# Nanobody substitutions against a SnoaL-like polyketide cyclase

The target was a SnoaL-like polyketide cyclase from Actinomycetes, possibly one domain of a larger protein.

Target sequence: MDLIALQRRVHQSWTDQRWHEWLHSCADDYRFQLTPTVHLGVEHTLTWSRAWFEAFPDYREQVRAVYSSDDAVAYELIGTGSSEADLTFLGQTLARHSPGAHFELHYAKVLVFNSDRKVTDDRQYLDPASLRDQLT

Starting nanobody: QVQLQESGGGLVQAGGSLRLSCAASGTVSSILWMGWYRQAPGKERELVAGITFNGLIDYADSVKSRFTISRDNAKNTVYLQMNSLKPEDTAVYYCAAIILGRVNNHYWGQGTQVTVSS

The two are predicted to dock like this:
């Protein structure tokens, strides 16, 4: 299976909330770069994922473009959702519930795979002001 | 180092209900996900339902409105409430766990038979 097919499986399992499949796509040393300074292992990424889908239960992503190398896949995303609750992570409210608000995020991710074809690095490149400004 | 013990299987008439339990022991703090798979004779083992340590749930489409998974963290136990059972739900049901540090492995219970008669 080529890396683009692997990226599609990782992306779809998370988006469809098929958690056992998503977990099996991760390496034991999986790291998620939520921001340049916030890096999460698999356990905290599950905590983040729950916070995200509680805040935005209708969240969906569309892949716009995919680029691959020998061990990595970069892809561009459009994510859409509606605010249904506060986004709270590790005791911090990152976005307040904004009733009736909808958002559209444009961002990129990079997945790096090891020799067992599991994700070791999951890097997110998103402007946090984009989400914040749409939910005011 | 996780051991899984299922209980609650048996014979039930179509339309009936059963509740499966799976108790975990050993290094239970490392459990990221617990759930059930099932396997009918001549078929592949398939996911039924699962729940993460923090309450994220996945269901197979065929059971989504009829089965409910839940957990009791104090007892390290997950439950599968199976309602409106159909003959096609007949299978051996296996408890499974995925643990931190070994996310590509399932730890399996011994399995419990569920038989749904007409």
């Amino acid at each position: 299976m080529d890396l683009i097919a692997l990226q599609r499986r990782v992306h779809q399992s998370w988006t469809d909330q098929r958690w056992h499949e998503w977990l099996h796509s991760c390496a034991d040393d999986y790291r998620f770069q939520l921001t340049p300074t916030v890096h999460l292992g698999v356990e905290h990424t599950l905590t983040w994922s729950r916070a995200w889908f509680e805040a935005f239960p209708d969240y969906r992503e569309q892949v716009r473009a995919v680029y691959s190398s020998d061990d990595a896949v970069a892809y561009e995303l459009i994510g859409t959702g509606s605010s249904e609750a506060d986004l709270t992570f590790l005791g911090q409210t990152l976005a307040r519930h904004s009733p009736g608000a909808h958002f559209e995020l444009h961002y990129a991710k990079v997945l790096v795979f090891n020799s067992d074809r599991k994700v070791t690095d999951d890097r997110q490149y998103l402007d946090p002001a984009s989400l914040r400004d749409q939910l005011t | 180092q996780v051991q899984l013990q299922e209980s609650g299987g048996g014979l039930v008439q179509a339309g009936g209900s059963l509740r499966l339990s799976c108790a975990a022991s050993g290094t239970v703090s490392s459990i990221l996900w617990m759930g059930w798979y099932r396997q009918a004779p001549g078929k592949e083992r398939e996911l039924v339902a699962g729940i993460t340590f923090n309450g994220l749930i996945d269901y197979a489409d065929s059971v989504k409105s009829r089965f409910t998974i839940s957990r009791d963290n104090a007892k390290n136990t997950v439950y599968l409430q199976m309602n409106s059972l159909k003959p096609e739900d007949t299978a051996v049901y296996y408890c499974a766990a995925i643990i931190l540090g070994r996310v590509n492995n399932h730890y399996w219970g011994q399995g419990t038979q569920v038989t749904v008669s007409s």

The site combined helical target residues, including W19, H20, L23, H24, E43, L46 and R50, with loop residues such as R18 and D28. Numbering runs sequentially along each chain, without an antibody scheme. All structures and binding outcomes here were predicted computationally, and none was measured. Each mutant was built on and compared with the incumbent, the best design at that point.

## H106E

H106E in CDR3 was predicted to be neutral and was not kept. The histidine had hydrogen-bonded to target H24. Glutamate still touched H24 but bonded to target H20, while binder D58 lost its bond to that side chain, suggesting an exchange with little net gain.

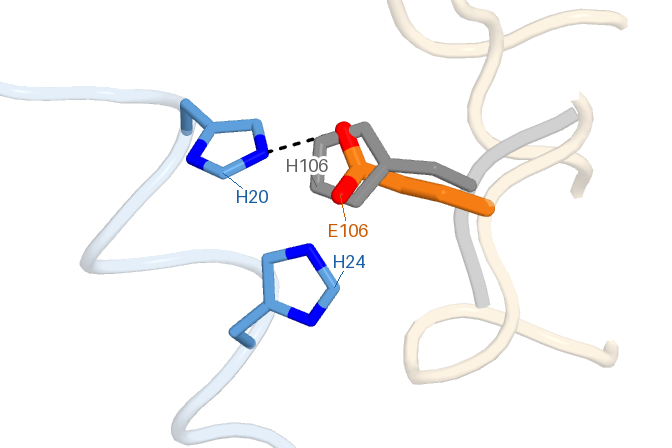
H106E beside target H20 and H24, with the old side chain gray, the new one orange and target residues blue. Here and below, any dashes link polar atoms that lie close in one sampled model; a bond that most other predictions lack is treated as absent in the text.

## L56M and H106E

Adding L56M in CDR2 to H106E was predicted to improve binding, and this mutant became the incumbent. Like leucine, methionine lay against target W19, L46 and R50, while E106 again bonded to H20. Since H106E alone had been neutral, the flexible methionine plausibly fitted this largely nonpolar patch better, although the substitutions may have cooperated.

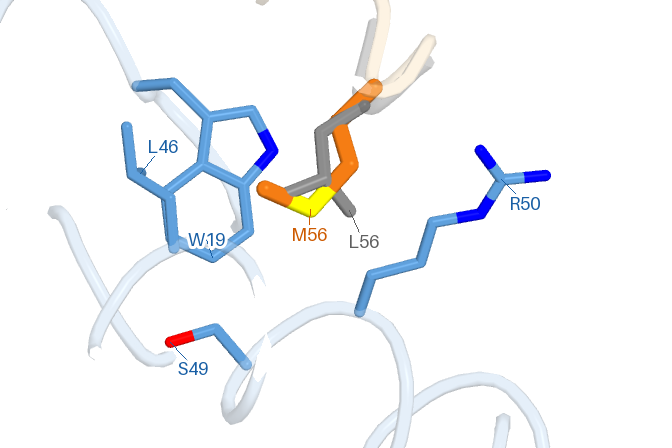
L56M with target W19, L46, S49 and R50.

## N54W

The calculation disfavored N54W in CDR2, and it was dropped. Asparagine had hydrogen-bonded to the backbone of target L46, and its own backbone to R50. The mutant adopted a different pose, with tryptophan against target W48, W52, P128 and L131. The bulky ring may have been a poor fit for the original site.

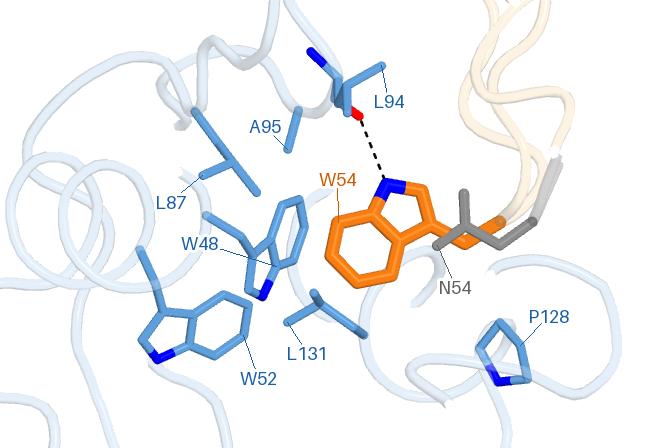
N54W with target W48, W52, L94, P128 and L131, the old binder laid onto the new pose.

## V103R

V103R in CDR3 made no appreciable predicted difference, so the incumbent stood. Valine had touched target C26 and bonded through its backbone to D28. Arginine kept that bond, added bonds to the target's A27 and D28 backbone, and reached V42. Binder N104, however, let go of target C26 and K118, perhaps cancelling the gain.

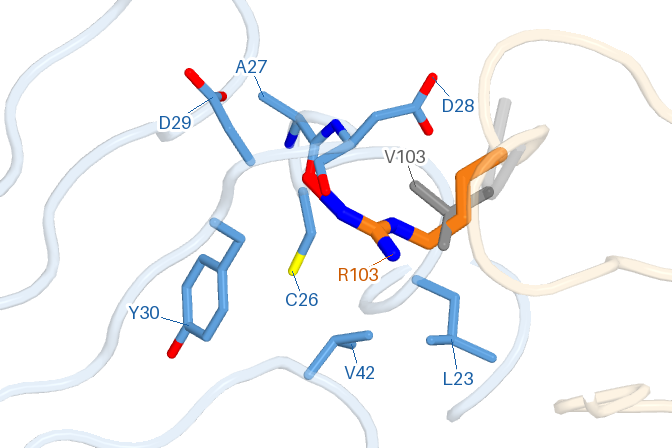
V103R among target C26, A27, D28 and V42.

## G101Y and V103N

Together, G101Y and V103N in CDR3 were predicted to impair binding and were discarded. Tyrosine rested against target D28, which glycine had only grazed, and asparagine traded valine's C26 contact for target K118. Binder N104 lost K118, and binder S30 lost its bond to target E43. Neither substitution could be singled out.

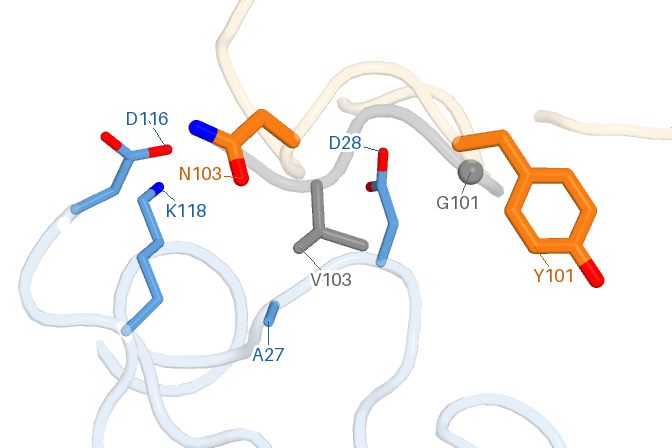
G101Y and V103N near target D28 and K118, the old binder laid onto the new pose.

## N54E and G101D

N54E with G101D was strongly disfavored by the calculation and was rejected. No reliable pose emerged, so the new contacts were unknown. Glutamate cannot donate asparagine's hydrogen bond to the target L46 backbone, and aspartate might repel target D28, but both explanations were inferences.

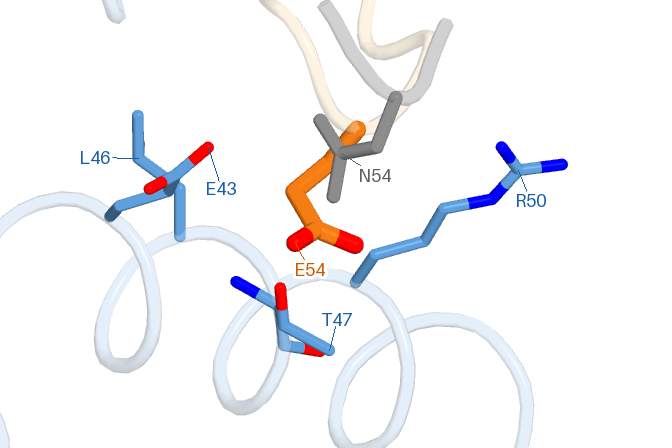
N54E near target E43, L46, T47 and R50, the mutant laid onto the earlier design's pose.

## G101R

G101R was predicted to boost binding and was carried forward. Arginine, like glycine, scarcely met target D28. Elsewhere, binder L32 gained target L23 and V42, and N54 settled against L46, while V103 released C26 and D28. Direct contacts at 101 did not explain the result; longer-range attraction to D28 or a changed loop shape might.

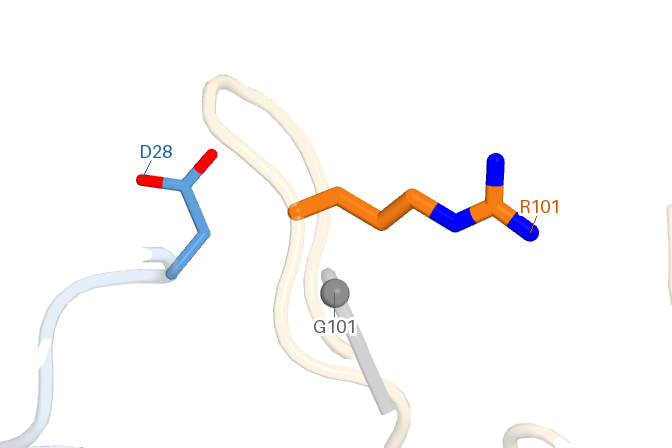
G101R near target D28, the old binder laid onto the new pose.

## S29T and I98M

S29T in CDR1 with I98M in CDR3 was predicted to be neutral, leaving the incumbent in place. Serine had brushed target E43, whereas threonine made no lasting contact. Methionine covered the same target H20, L23 and H24 as isoleucine, suggesting that either aliphatic side chain could serve.

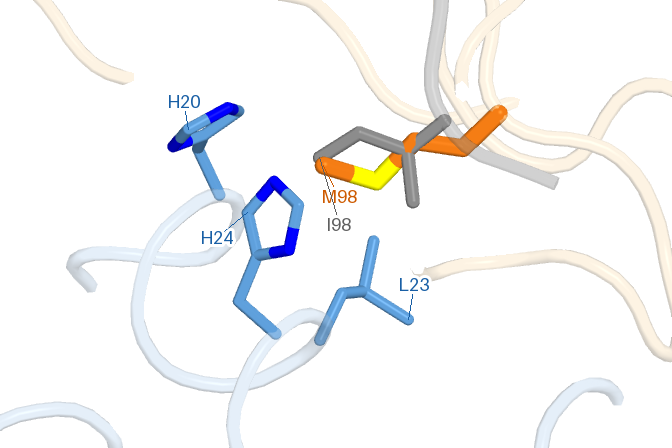
I98M against target H20, L23 and H24.

## F53Y and N105V

The pairing of F53Y in CDR2 and N105V in CDR3 was predicted to be deleterious and was set aside. Tyrosine kept phenylalanine's contacts with target E43 and L46, adding hydrogen bonds to T47 and the E43 backbone. Valine lost asparagine's marginal contact with target C26 and K118. Binder L32, N54 and I98 each gave up packing, which may have outweighed the new bonds.

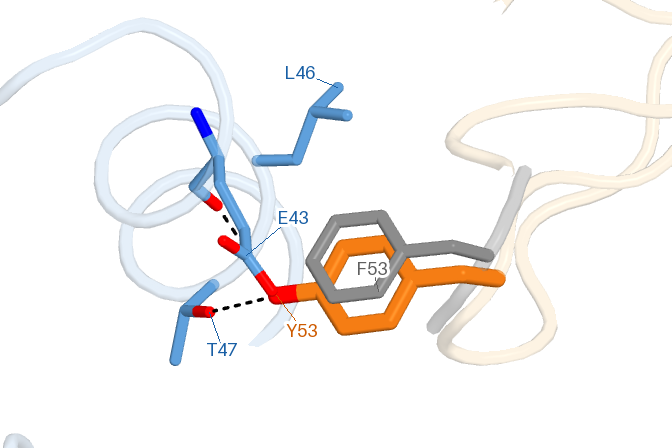
F53Y with target E43, L46 and T47.

## L32F and N54R

L32F in CDR1 with N54R was predicted to diminish binding sharply and was not retained. Leucine had sat against target L23, V42 and E43, and asparagine against L46, but the mutant could not be placed with confidence. Phenylalanine may have crowded its patch, or arginine may have been repelled by target R50.

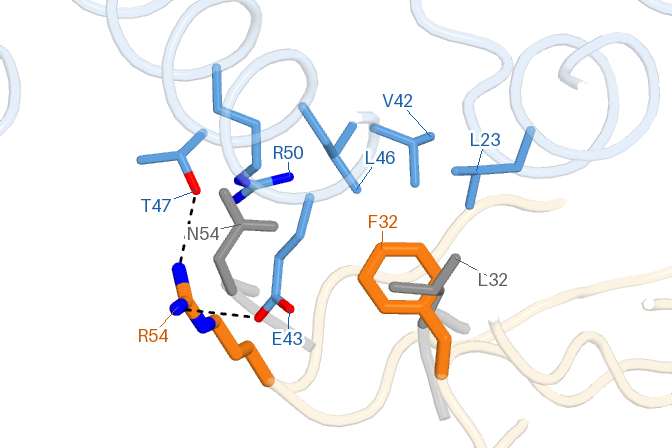
L32F and N54R with target L23, V42, E43, L46, T47 and R50.

## L32V and W33D

Combining L32V and W33D in CDR1 was predicted to be highly deleterious, and the incumbent stayed. The shorter valine no longer reached target V42. Aspartate retained tryptophan's neighbors, target H20 and L23, and bonded to H20. Replacing a broad ring with a small charged group beside a leucine was probably costly, though the substitutions were not separated.

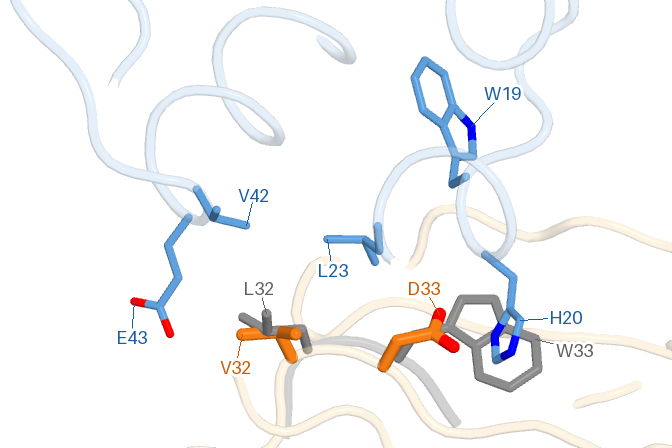
L32V and W33D with target W19, H20, L23, V42 and E43.

## W33F and R101G

W33F with the reversion R101G was predicted to impair binding severely and was abandoned. Phenylalanine kept target H20 but lost L23, while glycine remained as peripheral to D28 as arginine. Binder D58 also lost its bonds to the target's W19 and H20 backbone. The smaller ring may have mattered, but the reversion also undid an earlier predicted gain.

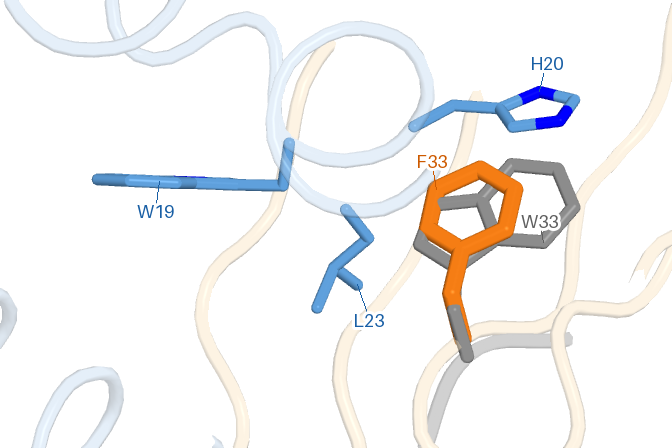
W33F beside target W19, H20 and L23.

## M56F and E106Y

The calculation heavily disfavored M56F with E106Y, and neither was kept. Phenylalanine retained methionine's contacts with target W19, S49 and R50 but lost L46. Tyrosine touched target H24 without glutamate's hydrogen bond, and binder D58 lost its bonds to the target backbone. Either rigid ring could have disturbed the fit.

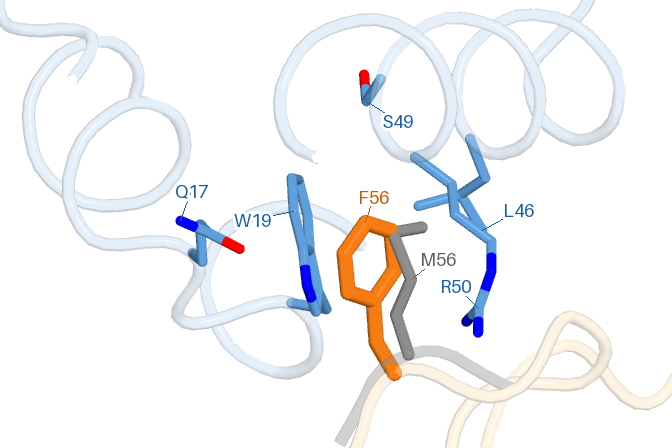
M56F among target Q17, W19, L46, S49 and R50.

## D58E and V103R

D58E in CDR2 with V103R was predicted to be beneficial, making this mutant the incumbent. Glutamate preserved aspartate's bonds to the target's H20 side chain and W19 and H20 backbone, and also lay against R18 and H20. Binder S30 regained target E43. Neither valine nor arginine at 103 engaged the target consistently, and V103R had been neutral in an earlier background, so glutamate's longer reach was the likelier cause.

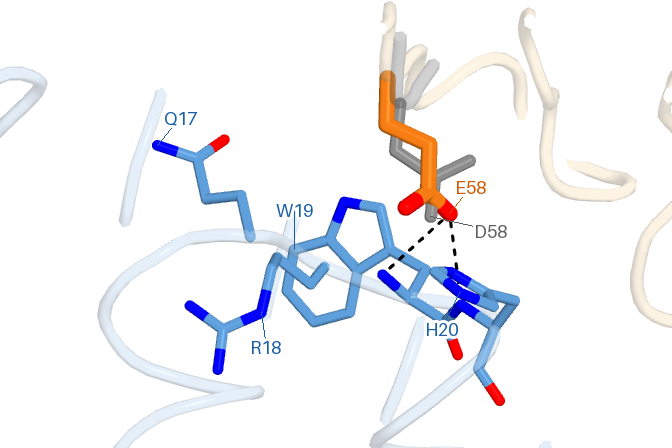
D58E with target Q17, R18, W19 and H20.

## N54Y and E58Q

N54Y with E58Q was predicted to diminish binding and was not adopted. Tyrosine gave up asparagine's bond to the target L46 backbone, bonding to E43 and touching T47 instead. Glutamine lost glutamate's hydrogen bonds and only skimmed target Q17, R18 and W19. This suggested a role for the negative charge, although N54Y confounded the comparison.

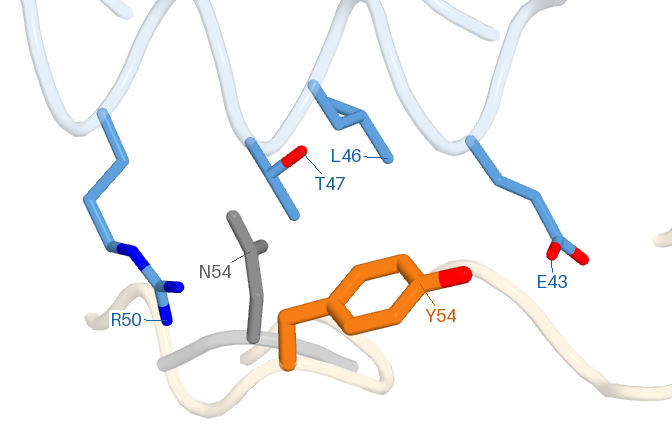
N54Y with target E43, L46, T47 and R50.

## W33Y and N54Y

W33Y with N54Y was disfavored by the calculation, and the incumbent remained. Y33 touched target W19 and H20 but, unlike tryptophan, missed L23. Y54 again lacked the bond to the target L46 backbone, and neighboring binder F53 lost E43 and L46. Either substitution could have contributed.

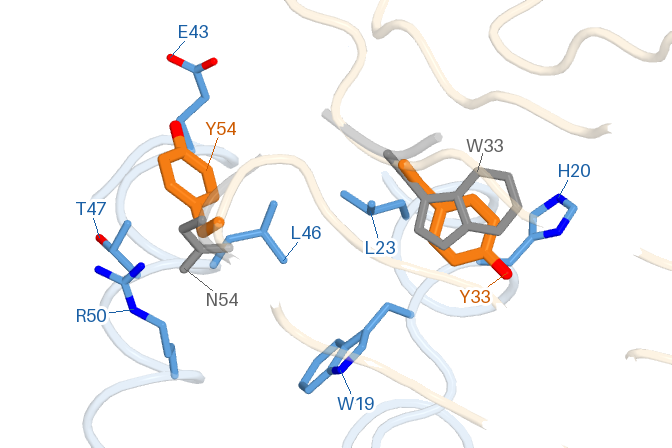
W33Y and N54Y with target W19, H20, L23, E43, L46, T47 and R50.

## The final design and the target's preferences

The best design carried L56M, D58E, G101R, V103R and H106E. It was predicted to bind far better than the starting nanobody, with a confidently modelled interface.

Final sequence: QVQLQESGGGLVQAGGSLRLSCAASGTVSSILWMGWYRQAPGKERELVAGITFNGMIEYADSVKSRFTISRDNAKNTVYLQMNSLKPEDTAVYYCAAIILRRRNNEYWGQGTQVTVSS

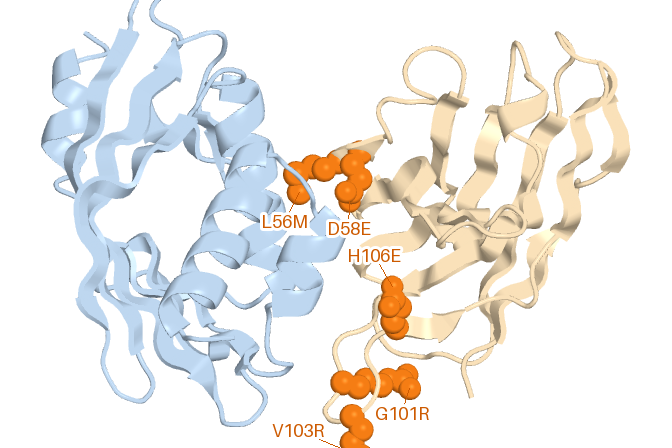
The final complex, with the target pale blue, the binder pale orange and side chains that differ from the start as orange spheres.

The predictions favored nonpolar cover for the target's helices: binder L32 over L23 and V42, W33 over W19, H20 and L23, F53 over E43 and L46, a flexible methionine at 56 against W19 and L46, and an aliphatic residue at 98 beside H20, L23 and H24.

Among polar positions, they favored asparagine at binder 54 for the target L46 backbone, and glutamate at 58 for H20 and the W19 and H20 backbone. Arginine at 101 helped for uncertain reasons, while 103 tolerated valine or arginine, and 106 histidine or glutamate beside target H24.

The calculations argued against replacing N54 or W33, resizing L32, removing the charge at 58, or placing bulky rings at 56 and 106. Only N54W was disfavored in isolation, so the other cautions rested on paired substitutions. Added hydrogen bonds did not by themselves ensure better predicted binding.